Client: The target is a response regulator transcription factor from Bacteroidota, possibly just one domain of it.

Target sequence: MSIKILYVEDELSLGKIVKESLQRRGFEVLLERDGANVLPLFREENPTVCVLDVMLPNKDGFEIAEEIRAINPQVPILFLTAKTQTEDLVKGFTLGGNDYIRKPFSMEELIVRIDNVLRSASHT

Starting minibinder sequence: PPPTIEEIIDILEDILVKLRNLIQIVERMIEENNDENKEELAIILSILKKIFRFILRIYEEAKAQ

Predicted starting complex, target first:
Amino acid sequence: MSIKILYVEDELSLGKIVKESLQRRGFEVLLERDGANVLPLFREENPTVCVLDVMLPNKDGFEIAEEIRAINPQVPILFLTAKTQTEDLVKGFTLGGNDYIRKPFSMEELIVRIDNVLRSASHT
Amino acid sequence: PPPTIEEIIDILEDILVKLRNLIQIVERMIEENNDENKEELAIILSILKKIFRFILRIYEEAKAQ
């Protein structure tokens, strides 16, 4: 049974490349470009892990994480961010993020971080 | 030993992801009005986009093999 990733990224080229790369590595990927559609999709699909680009044009990726946490306090959340300031990191962890990945990132780094949060979440 | 086709595809993906991330960062720097370097950043952005398109074509052809 494959791991289902909810991947939120509004930039089409990046979204497709990351999705295809993750799928080649055995993940099922739900790519959502519109922040307004994320919560309904989360409810319908019940993904195992969420990967959220903070740099969304109309909706803050942290706001999306807050909405997800109101529904599921346990699902692992990874943020993709260009910001390196301490306050952004604290905000992400306060909202229940499990890890950050700084842009620019490699697919190897993304996959390792996904595996790490999944390992932590599946203790039981 | 020489890299496999799969290893080459993985490398191309990493390059494309990093290039797209860099393009996004440079676009934001221009948008945030760094006047000192705005013309230089626009030139860099244009070059990065051309490189991205070229590598994307190679990547797509490699996957079609």

All structures and binding effects here are computational predictions, with no experimental measurements behind them.

The first round substitutes D14F and Y59H in the binder. How does it fare?

Consultant: It is predicted to bind far worse, so the starting design remains the parent sequence. Binder D14, in the first helix, rests against target S106 and hydrogen-bonds to the backbone of target M107, which phenylalanine's side chain cannot do. Binder Y59, in the second helix, only grazes target E20. The variant has no reliable placement on the target, and either substitution could be responsible.

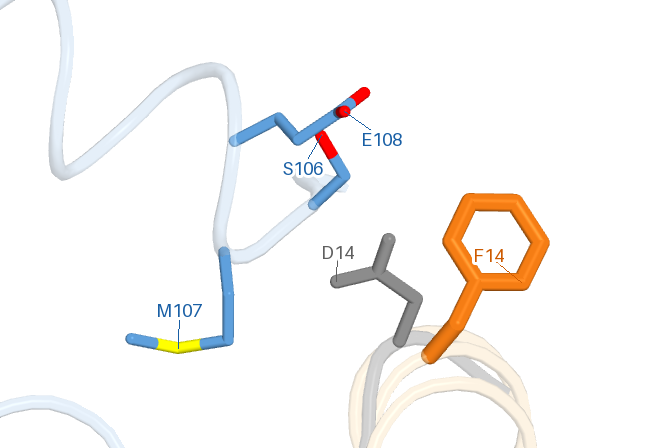
Binder D14F near target S106, M107 and E108, with the old side chain gray, the new one orange and target residues blue. These views use one predicted model apiece and draw its polar contacts as dashes; the description keeps to bonds found in a majority of the models.

Client: What about Y59R alone?

Consultant: This too is predicted to bind far worse, and it is dropped. Arginine might seem a natural partner for target E20, yet no dependable binding arrangement emerges. The tyrosine's faint contact does not explain so large a loss; perhaps its ring helps hold the binder's own shape.

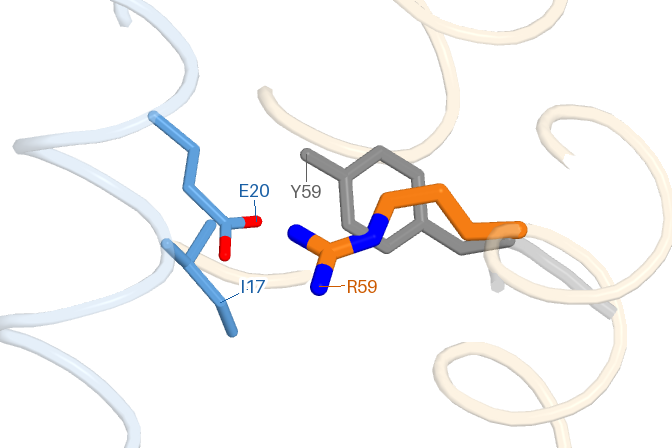
Binder Y59R, laid onto the earlier design's pose, with target I17 and E20.

Client: Next come R20W and I25Y.

Consultant: Far worse binding is predicted, and the parent sequence stays. Binder R20 lies against target E11 and L14 and forms a salt bridge with E11, while binder I25 just brushes target A82, K103 and P104. The variant's position is too uncertain to describe new contacts. Losing the charge pair or crowding in aromatic rings could each hurt.

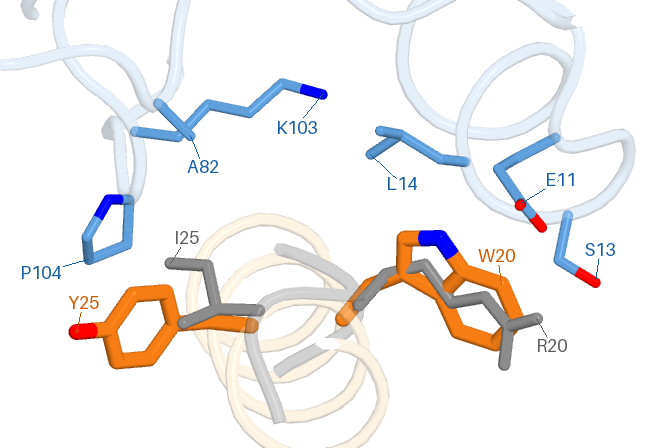
Binder R20W and I25Y with target E11, S13, L14, A82, K103 and P104.

Client: And L16V with Q24E?

Consultant: The pair is predicted to bind worse and is set aside. At binder position 16, valine still meets target I17, as leucine does. Binder Q24 hydrogen-bonds to target K103; glutamate turns that into a salt bridge but also sits near the negative charge of target D53. Binder E13 gains contact with target M107. Repulsion may cancel the bridge's benefit, or the shorter valine may fit less snugly.

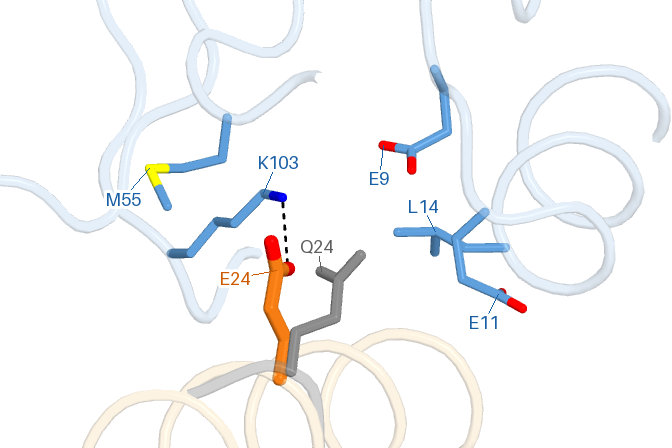
Binder Q24E with target E9, E11, L14, M55 and K103.

Client: What does a round of I9Y and R20N give?

Consultant: A variant predicted to bind worse, so neither is kept. Isoleucine and tyrosine at binder position 9 both only skim target R24. Binder N20 still touches target L14, but a hydrogen bond to target E11 replaces the salt bridge, and binder K18 loses contact with target P104. The missing charge pair is a plausible cause, though the tyrosine may contribute.

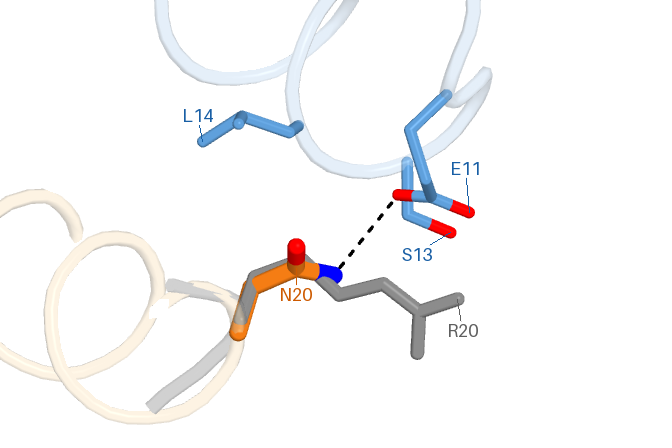
Binder R20N with target E11, S13 and L14.

Client: How about K18I?

Consultant: It is predicted to bind better and becomes the parent sequence. Binder K18 lies along target P104, F105 and S106, whereas isoleucine contacts just S106. Elsewhere, binder L22 settles against target P104, and binder Y59 gains a hydrogen bond to target E20. The lysine has no salt bridge to the target here, so a compact nonpolar side chain may let the helices seat more comfortably.

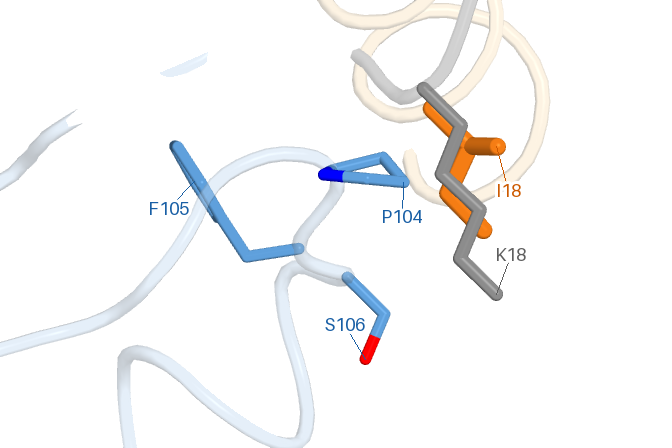
Binder K18I with target P104, F105 and S106.

Client: On that parent sequence, what do N21Q and E27R do?

Consultant: Together they are predicted to bind better, and both carry forward. Like the asparagine, binder Q21 rests on target P104 and F105 and hydrogen-bonds to the F105 backbone, but it exchanges contact with target K103 for target L14. Binder V17 adds target I17 and V18, and binder R20 adds target S13, while binder Q24 loses its hydrogen bond to target K103.

The longer amide may allow closer nonpolar packing while preserving the backbone bond. Binder position 27 makes no lasting target contact either way, but its charge reversal could still matter.

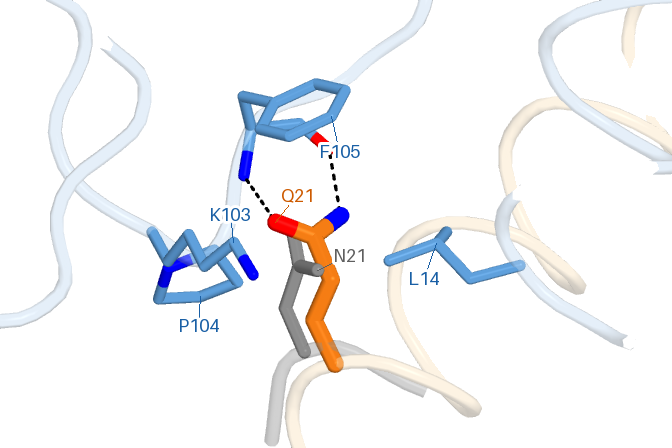
Binder N21Q with target L14, K103, P104 and F105.

Client: Then E7Q and I9L?

Consultant: The variant is predicted to bind better, making it the new parent sequence. Binder position 7 stays clear of the target, and leucine at position 9 leans on target R24 just as isoleucine now does. These contacts do not explain the gain. Leucine generally favors helices more than isoleucine, and E7Q removes a charge from an acidic stretch, so either might steady the binder.

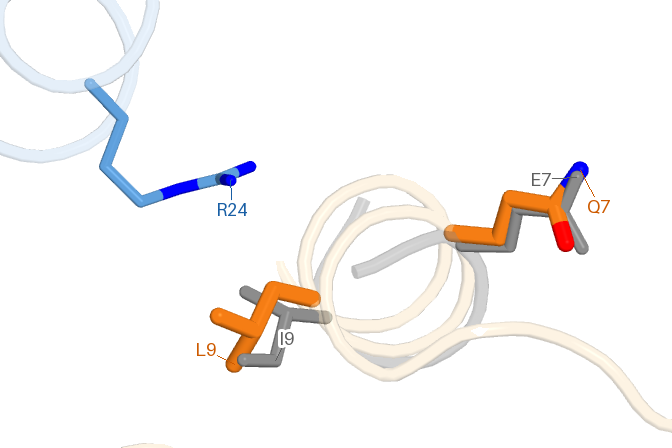
Binder I9L and E7Q with target R24.

Client: What happens with E6D and L16Y?

Consultant: They are predicted to bind far worse and are discarded. Binder D6 keeps the glutamate's salt bridge to target R24. Binder Y16 retains the leucine's contact with target I17 and adds a hydrogen bond to target S13. However, binder F52 comes off target I17 as binder Y59 moves onto it, and binder E60 draws away from target E20. The larger ring may displace the second helix, although aspartate, a poorer helix former, could also be costly.

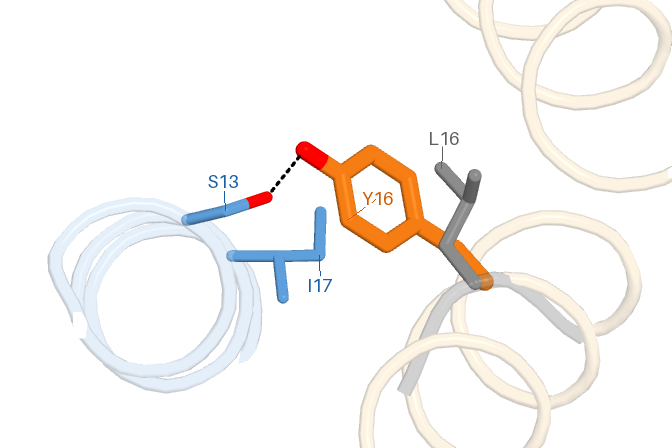
Binder L16Y with target S13 and I17.

Client: And D14E paired with I18L?

Consultant: Predicted binding is about the same, so the parent sequence stands. Binder E14 keeps the hydrogen bond to the target M107 backbone, adds one to the E108 backbone, and nestles against target S106 and M107. Like aspartate, it sits near the negative charge of target E108. Binder L18 only grazes target F105 and S106, loosening isoleucine's contact with S106. A gain and a loss may cancel, or neither may matter much.

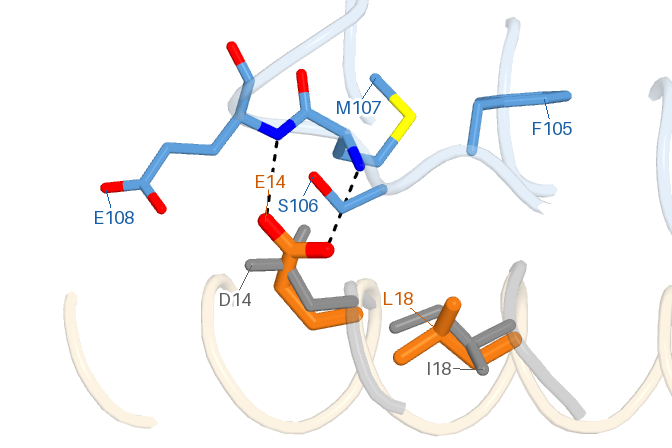
Binder D14E and I18L with target F105, S106, M107 and E108.

Client: What about L22F with F52L?

Consultant: That combination is predicted to bind far worse and is not retained. Binder F22 presses on target P104, which leucine by now hardly reaches, but binder L52 loses phenylalanine's contact with target I17. Binder Q24 regains its hydrogen bond to target K103, and binder D14 and E60 move away from like charges, yet this does not compensate. Uncovering target I17 may be the cost, though the added bulk at binder position 22 cannot be excluded.

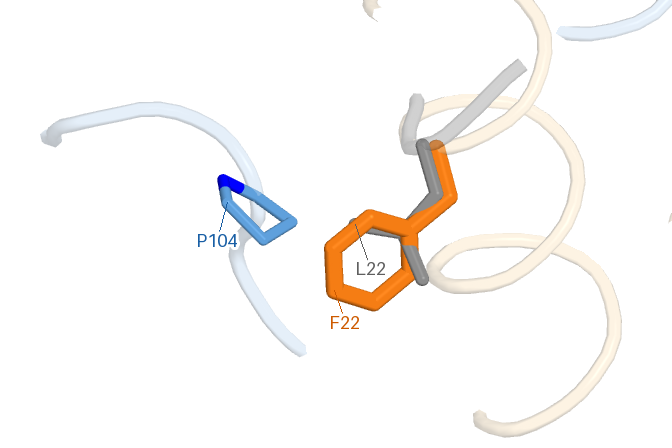
Binder L22F with target P104.

Client: How does E6P compare?

Consultant: It is predicted to bind about as well, leaving the parent sequence unchanged. Proline gives up the salt bridge to target R24 and scarcely touches that residue. The bridge seems dispensable, perhaps because binder D10 and E13 also pair with target R24, and proline is often tolerated near the start of a helix.

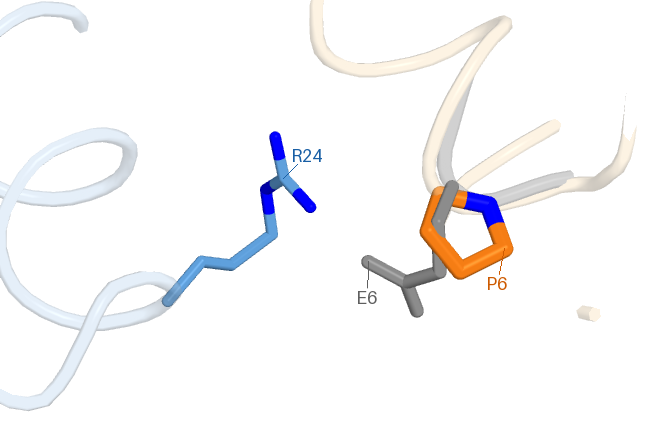
Binder E6P with target R24.

Client: Next, D14N and A64K?

Consultant: Little change in binding is predicted, and neither is adopted. Binder N14 preserves the hydrogen bond to the target M107 backbone and replaces the like-charge encounter with target E108 with a hydrogen bond. Binder position 64 has no sustained target contact before or after. Since aspartate, glutamate and asparagine all appear workable at position 14, accepting the backbone hydrogen bond probably matters more than charge.

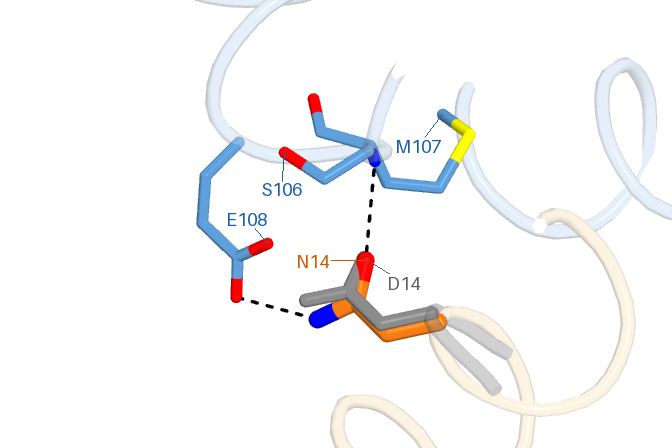
Binder D14N with target S106, M107 and E108.

Client: And L9Q together with I25F?

Consultant: These are predicted to bind worse, so the parent sequence holds. Binder Q9 still lies against target R24, but binder E6 loses its salt bridge there. Binder F25 lacks even isoleucine's light touch on target P104. E6P suggests that the lost bridge alone is not the explanation, and the contacts do not settle which substitution hurts.

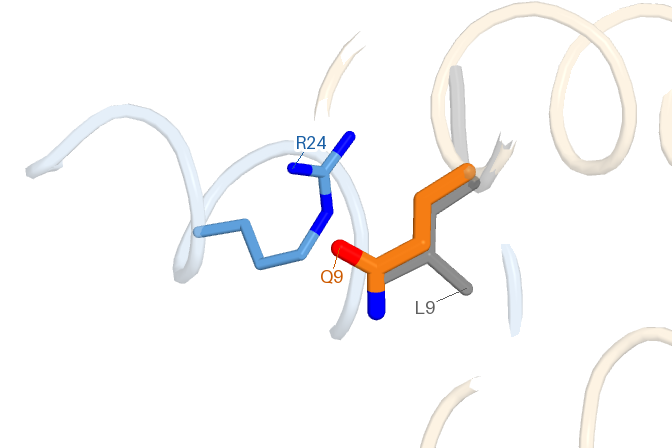
Binder L9Q with target R24.

Client: What does D35G do?

Consultant: It leaves predicted binding essentially level and is not carried forward. This position is in the binder's loop, where neither residue engages the target. Binder I18 picks up contact with target P104, without evident benefit.

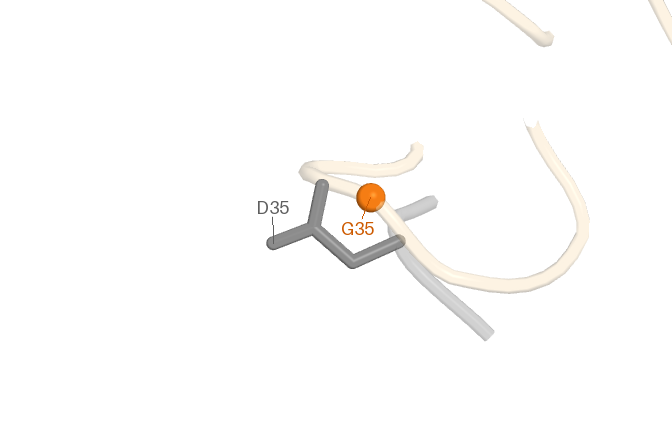
Binder D35G, with no target residue close enough to draw.

Client: And E40I?

Consultant: The variant is predicted to bind much as the parent sequence does, and it is not kept. Neither glutamate nor isoleucine at this spot in the binder's second helix has a persistent target contact, which probably explains the indifference.

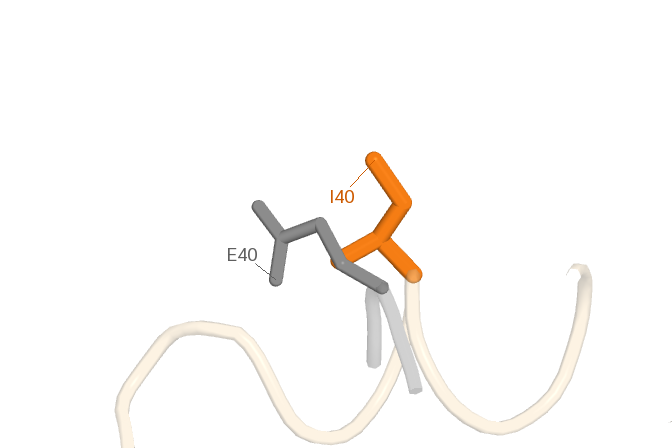
Binder E40I, with no target residue close enough to draw.

Client: Which design is best overall?

Consultant: The one carrying E7Q, I9L, K18I, N21Q and E27R. It is predicted to bind far better than the start, with a confidently modelled interface.

Final sequence: PPPTIEQILDILEDILVILRQLIQIVRRMIEENNDENKEELAIILSILKKIFRFILRIYEEAKAQ

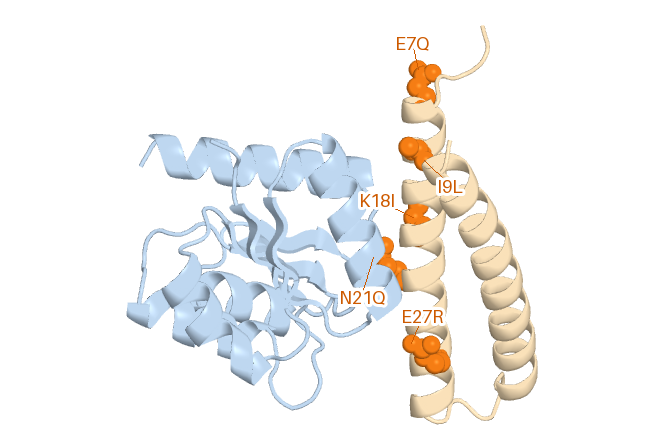
The whole final complex, with the target pale blue, the binder pale orange and side chains that differ from the start shown as orange spheres.

Client: So what does this target want from a binder?

Consultant: The predictions favor a nonpolar center bordered by polar partners. Binder V17 sits amid target L14, I17, V18, F105 and M107, while binder L16 and F52 cover target I17. Binder D10 and E13 supply negative charge for target R24 and R25, and binder R20 and K63 supply positive charge for target E11 and E20, respectively. Of these, D10, E13, V17 and K63 are never substituted, so their importance is inferred from contacts alone.

Along the target loop from P104 to S106 and the adjoining M107, the models favor a hydrogen-bond acceptor at binder position 14, isoleucine over lysine at 18, and glutamine at 21, reaching the target F105 backbone. Leucine at binder position 9 also features, though it and Q21 each arrive with a second substitution. Binder positions 6, 35 and 40 show some freedom.

The clearest thing to avoid is arginine in place of binder Y59. With less certainty, since the evidence comes from paired substitutions, the predictions also argue against replacing binder L16, R20 or F52, putting an acid at 24, or placing aromatic rings at 9, 14, 22 or 25. An extra hydrogen bond or salt bridge does not by itself guarantee better predicted binding.